# Editing a minibinder against a bacterial LysR-type protein

The target was a bacterial HTH lysR-type domain-containing protein.

Target sequence: MHIESLKYFYEVVKIKSISKAASNAHISQSALSQQIQKLEDSMGHKLLERSNKGVELTPMGKIVLKYAENIFRTYEKMQDEMKNAEKSDQEIRIEACWSISDYALPCALYVIKKQFPYHNYELV

Starting binder: SLEREFERNLRELFRTAKEVVDAGGRPSRAEKRELVRQMWEQVDIVEEMGAEGVSMRDQKAFFFLVMASTLLVKGNGQAEEAAEFVREAERLLN

Structure prediction before any mutation:
Amino acid sequence: MHIESLKYFYEVVKIKSISKAASNAHISQSALSQQIQKLEDSMGHKLLERSNKGVELTPMGKIVLKYAENIFRTYEKMQDEMKNAEKSDQEIRIEACWSISDYALPCALYVIKKQFPYHNYELV
Amino acid sequence: SLEREFERNLRELFRTAKEVVDAGGRPSRAEKRELVRQMWEQVDIVEEMGAEGVSMRDQKAFFFLVMASTLLVKGNGQAEEAAEFVREAERLLN
């Protein structure tokens, strides 16, 4: 299962338009349809029906939608918690180093080693 | 001496970071590689020489340049914050 394909499925269902969802995601309609097809192939079921009435959910699509809202809400919450924890820890360490000027150099070394742990120039 | 080498390389890091910031804060891949290389060169010098060989002024300037360079390499459009750090380093070095 591809999380990006699930996201595109959720957005199409929420907006009820493949073209508008593709526009909002800054991709073509054909690229969006391919992402939906990837999701359907990975799950072994059709999730959407395309008809003259527009986009409709299949029975399997309703099951996927039911859980997709909770999956993305939880995923966003996890990302927010990670960003807040990282920001708070980094801000505290930087403030402590800045307040005690004797630690500016150790803090610089720490940042470099943390952010660029492999300094081999072959990383390019 | 290692002290002179640190000072020379510190000013080189400043020039590289300032040039990237002045051009809009969106470094090329080559510029990102150069910033990382320059930061690690300073780490290597400090680990050989010891921290006592670096003045408090230069330690602060280096910290600001490390913050700016890290934002330029890993940031997603944080050019203004990087520019603020470069300006703080500039005040200390000039």

All structures and outcomes here were computed, and none was tested by experiment.

## 1. V43I, E47K, K60D, K74E

These edits enlarged a valine and reversed charges in the binder's helices 2 and 3. The parent, initially the starting binder, had no reliable placement on the target, so the old contacts were unknown. The mutant was predicted to bind more weakly. It could not be placed either, and was dropped.

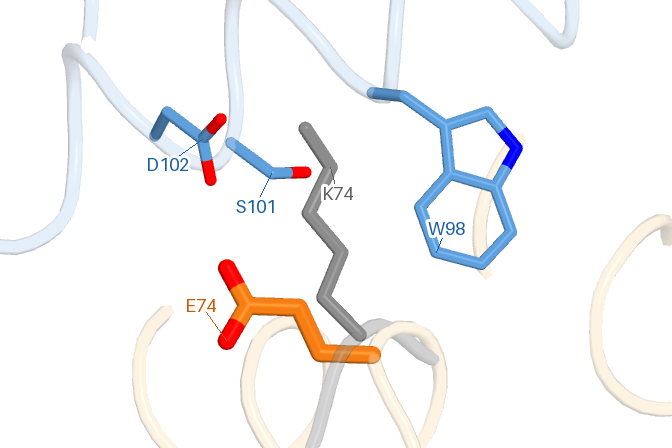
K74E near target W98, S101 and D102, with the old binder overlaid on the new pose (old side chain gray, new orange, target blue). Throughout, dashed lines are the polar contacts of just the one model drawn; the text follows the consensus of the predictions, so the two can differ.

## 2. R37P, W40Y

In helix 2, proline replaced an arginine and tyrosine a tryptophan, neither with known partners. The mutant roughly matched the parent in predicted binding. Its position stayed uncertain, and the parent was kept.

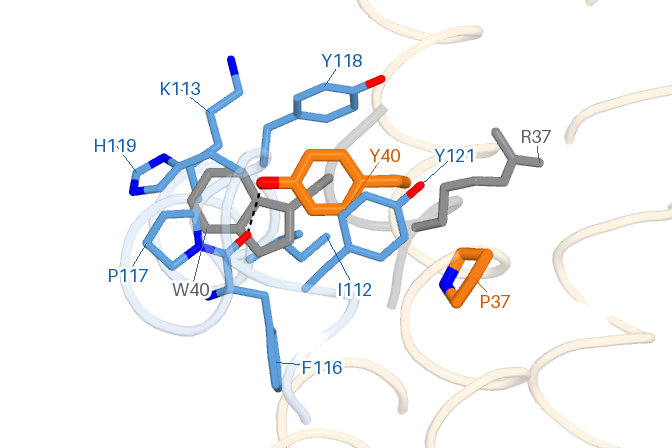
W40Y and R37P with target I112, F116 and Y121.

## 3. W40Y, A51Y, K60R

W40Y was joined by a loop tyrosine and a helix 3 arginine, again with no old contacts to consult. Per the model, these edits probably left target recognition about the same. No clear interface emerged, and they were set aside.

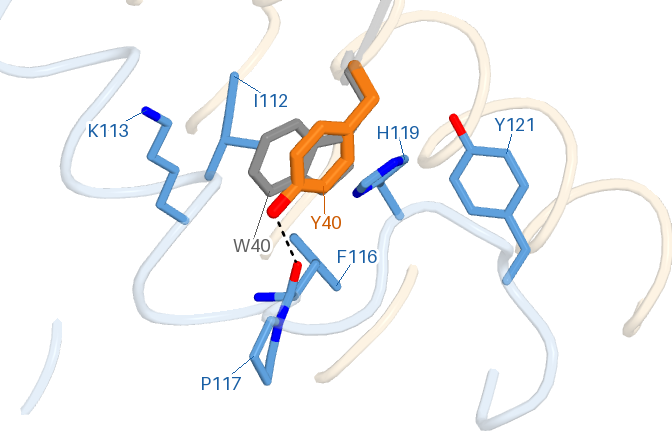
W40Y with target I112, K113 and F116.

## 4. K60R, E81L

K60R preserved a positive charge, while E81L removed a negative one from helix 4; the original partners were unknown. The binder's predicted grip stayed much as it was. Docking remained unresolved, and the parent stood.

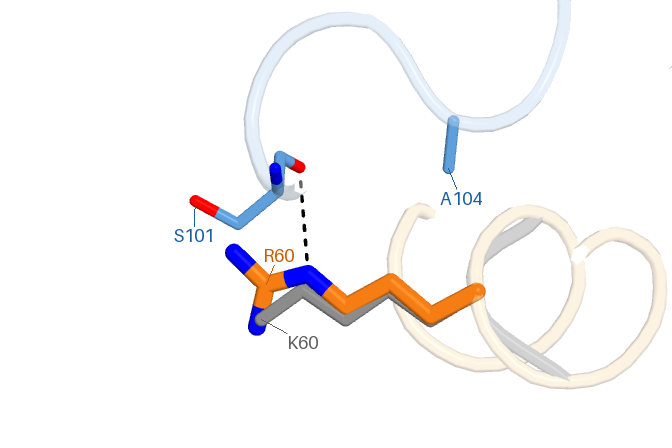
K60R with target S101 and A104.

## 5. R33F, F63L, K74R

Helix 2 gained an aromatic ring, while helix 3 lost one and traded lysine for arginine, all at sites without assigned contacts. The edits made for an essentially unchanged binder in the prediction. It still lacked a dependable pose and was not kept.

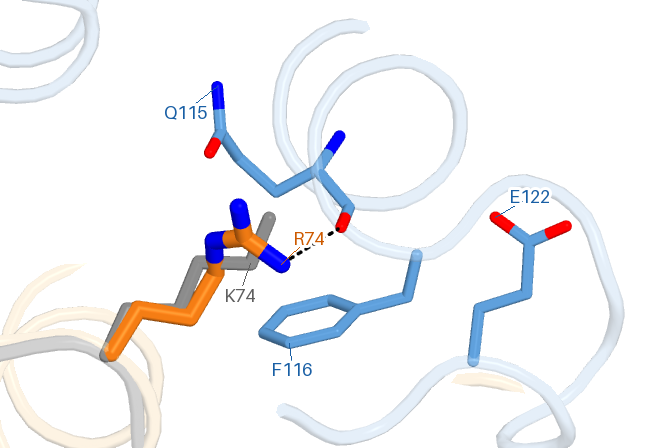
K74R with target Q115, F116 and E122.

## 6. V46Y, F62M, T70I, V73I

These edits enlarged V46 in helix 2 and reshaped helix 3, where the old partners were equally unknown. The mutant's modelled association was disfavored relative to the parent's. It was discarded, with no trustworthy structure to explain the loss.

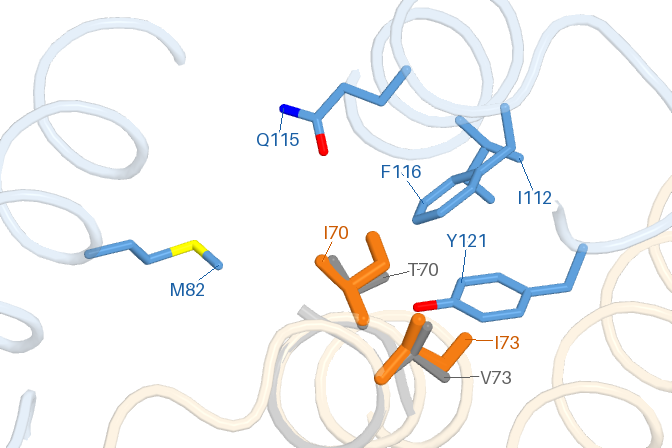
T70I and V73I with target I112, Q115 and F116.

## 7. M39R, E47S, K74R

Alongside K74R, helix 2 gained a positive charge and lost a negative one, with no known contacts at stake. So, against the parent, the mutant was expected to bind more weakly. It too had no settled pose and was dropped.

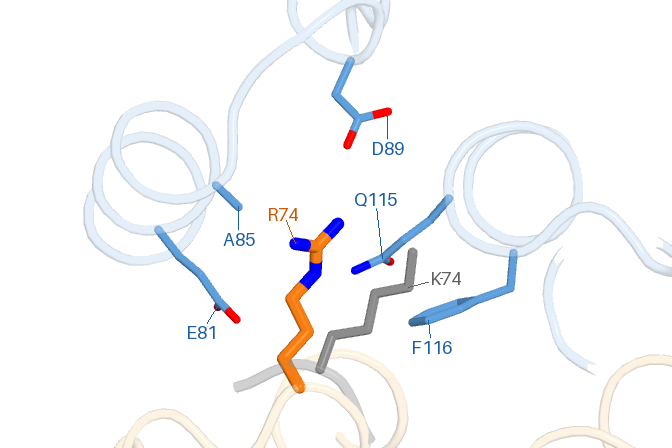
K74R with target D89, Q115 and F116.

## 8. E47R, F62H, V66F

The binder's E47 reversed charge, F62 became more polar and V66 grew bulkier, none having established partners. The mutant underperformed the parent in the prediction and was rejected. Its placement was too doubtful to suggest a cause.

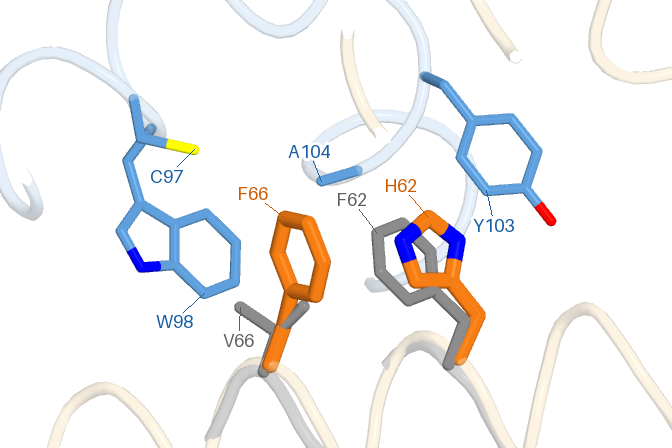
V66F and F62H with target C97, W98 and A104.

## 9. W40H, E41I, Q59W

Helix 2 lost a tryptophan and an acid, and helix 3 gained a tryptophan; the old contacts were undefined. Per the model, the edits probably impaired recognition. No credible interface showed why, and the starting binder remained the parent.

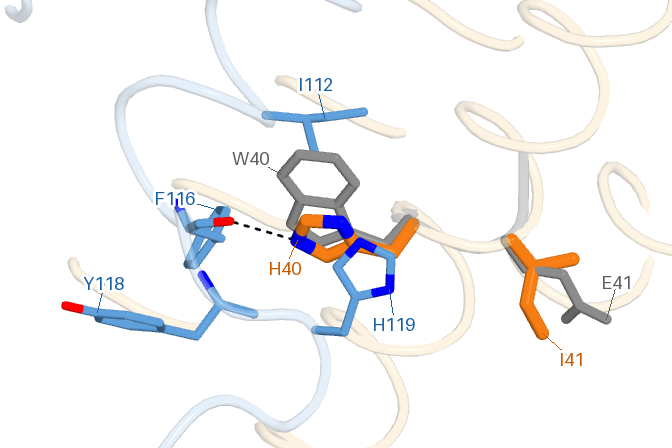
W40H and E41I with target I112, F116 and Y118.

## 10. R37P, W40Y, K60R, T70V

Earlier edits were combined with T70V, which swapped a hydroxyl for a methyl in helix 3. The old residues had no known partners. The binder's predicted grip tightened, and this mutant became the parent.

Now the model placed it confidently. Binder Y40 packed against target I112, F116, Y118 and Y121 and hydrogen-bonded to the F116 backbone, while binder P37 only grazed target Y121. Binder R60 lay against target S101 and A104, hydrogen-bonded to the S101 backbone and formed a salt bridge with D102. Binder V70 met target Q115 and F116.

Nonpolar packing and complementary charge plausibly anchored the pose together. Only T70V was new, but it was never tried alone, so the credit belonged to the combination.

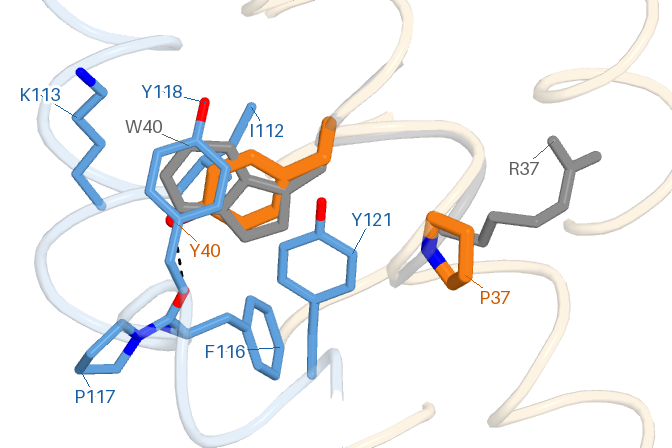
W40Y and R37P with target I112, F116, Y118 and Y121.

## 11. V36A, M56F, E84L, E88V

These edits spanned helices 2 to 4. Binder V36 had touched target F116 and Y121, and binder M56 target D102. Binder E84 had rested on target Q90 and I94, while binder E88 touched target I94 and hydrogen-bonded to W98.

The edits made for a far worse predicted binder, which was discarded. The defined pose vanished. Shrinking V36 and removing E88's hydrogen-bond acceptor were plausible costs, but no single edit could be blamed.

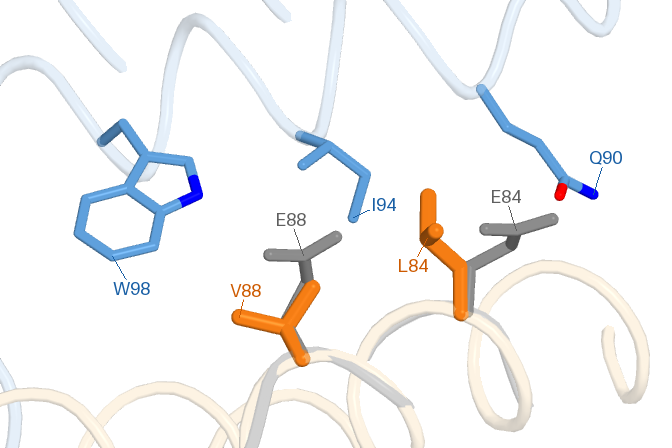
E84L and E88V with target Q90, I94 and W98.

## 12. E84A

This edit trimmed the helix 4 glutamate lying against target Q90 and I94. The mutant's predicted association was favored over the parent's, and E84A was carried forward.

Alanine kept those partners. Elsewhere, binder P37 settled onto target Y121 and binder R33 left target V124. A small, uncharged side chain probably fitted beside the nonpolar isoleucine more easily, avoiding the cost of partly burying an acid.

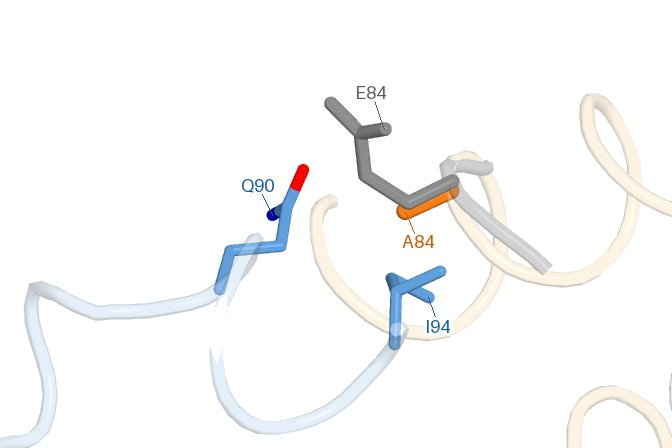
E84A with target Q90 and I94.

## 13. E47R

Binder E47, in helix 2, had packed against target H2 and formed a salt bridge with target K113. Against the parent, the mutant was predicted to bind far more weakly, and it was dropped.

Arginine put a positive charge near target K113. Binder V36 and P37 also left target Y121, and binder V46 lost its backbone hydrogen bond to target M1. Replacing attraction with repulsion likely unsettled the helix. Mutants 1, 7 and 8 had also removed this acid and fared worse, though amid other edits.

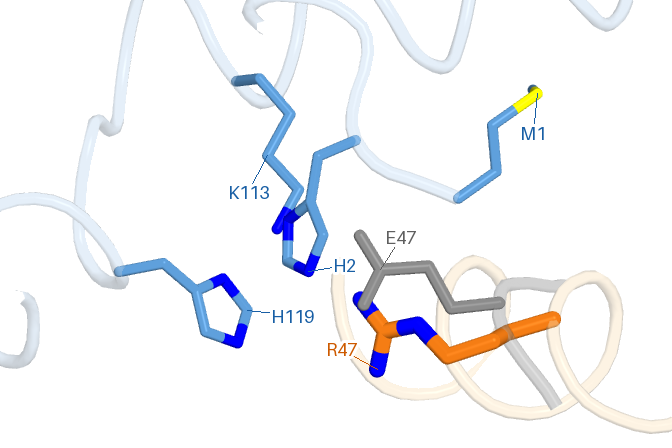
E47R with target M1, H2 and K113.

## 14. E19A, A51Y, G53R

Binder E19 in helix 1 and G53 in a loop had no lasting target contacts; A51, in that loop, only brushed target M1 and L105. The mutant was predicted to outbind the parent and replaced it.

Binder Y51 spread across target M1, L105, P106 and L109, while A19 and R53 stayed unengaged. Binder E47 gained a hydrogen bond to target H2, and binder Q59 one to the target's L105 backbone, although the V46 backbone bond to target M1 was lost.

The ring covering a hydrophobic patch was a plausible explanation, but A51Y was not isolated. It had brought no evident gain in mutant 3, perhaps because that binder lacked a settled pose.

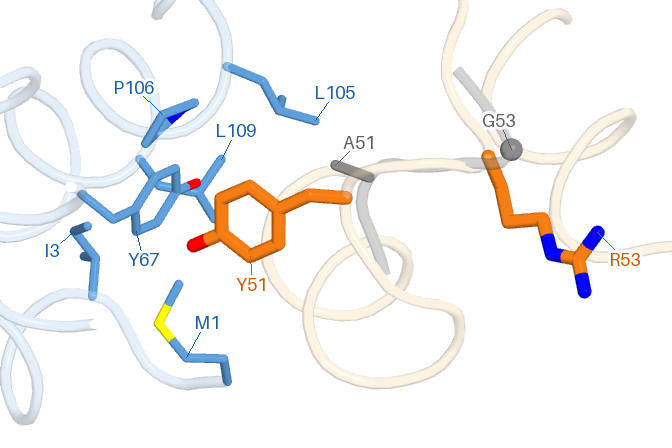
A51Y and G53R with target M1, L105, P106 and L109.

## 15. R26K, L71T

Neither binder R26, in a loop, nor L71, in helix 3, had steadily touched the target. Per the model, the edits probably enhanced recognition, and both were kept.

The new residues made no steady contact either, though binder K74 now packed against target Q115. The contacts did not really explain the gain, which may have been indirect.

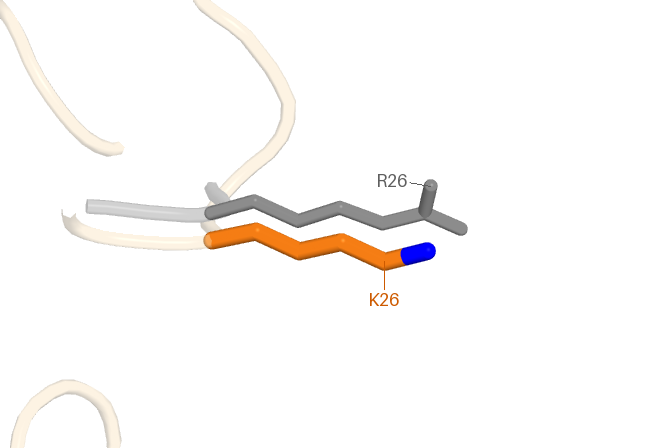
R26K, with no target residue close enough to draw.

## 16. M56K

This edit put a charge on the helix 3 residue that had rested against target D102. The binder's predicted grip loosened greatly, and the parent was retained.

Lysine hydrogen-bonded to the target's D102 backbone, but no salt bridge appeared. Binder Q59 lost its bond to target L105, and binder R60 left target A104. Methionine's flexible, uncharged chain probably helped seat these neighbors. A nearby acid did not guarantee that a positive charge would help.

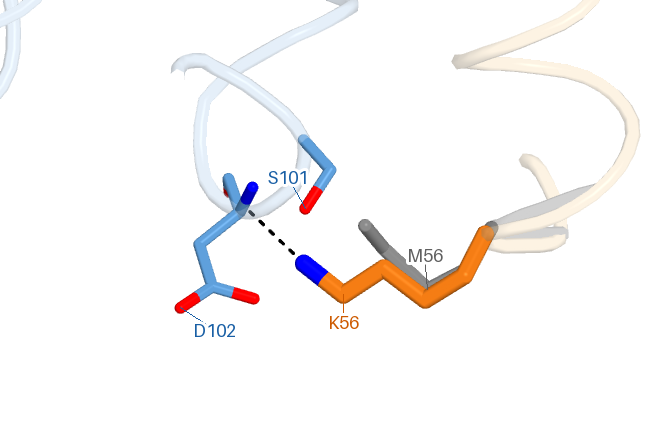
M56K with target S101 and D102.

## What the target wanted

The best design was mutant 15, predicted to bind far better than the start. It carried E19A, R26K, R37P, W40Y, A51Y, G53R, K60R, T70V, L71T and E84A.

Final binder: SLEREFERNLRELFRTAKAVVDAGGKPSRAEKRELVPQMYEQVDIVEEMGYERVSMRDQRAFFFLVMASVTLVKGNGQAEEAAAFVREAERLLN

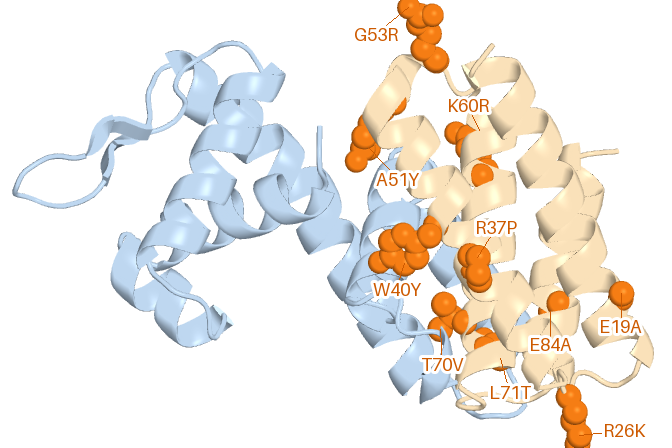
The final complex, with the target pale blue, the binder pale orange and side chains differing from the start as orange spheres.

The predictions favored broad hydrophobic coverage. Binder V36, M39, Y40, V66, V70 and V73 gathered around target I112 and F116. Binder V43, V46, Y51, V54 and F62 covered target L105 and L109. Binder F63, F64, F85 and L92 lined the surface around target C97 and W98, with a small alanine preferred at binder position 84. Most of these positions were never tested singly.

Polar residues had specific partners: binder E47 with target K113 and H2, binder R60 with target D102, binder E81 with target R93, and binder E88 with target W98. Binder Y40, Q59, R60 and K74 hydrogen-bonded to the target's backbone.

Above all, the predictions favored keeping an acid at binder position 47 and methionine at 56, and avoiding the positive charges tried at either. They also counseled against combining a smaller residue at 36 with more hydrophobic replacements at 56, 84 and 88.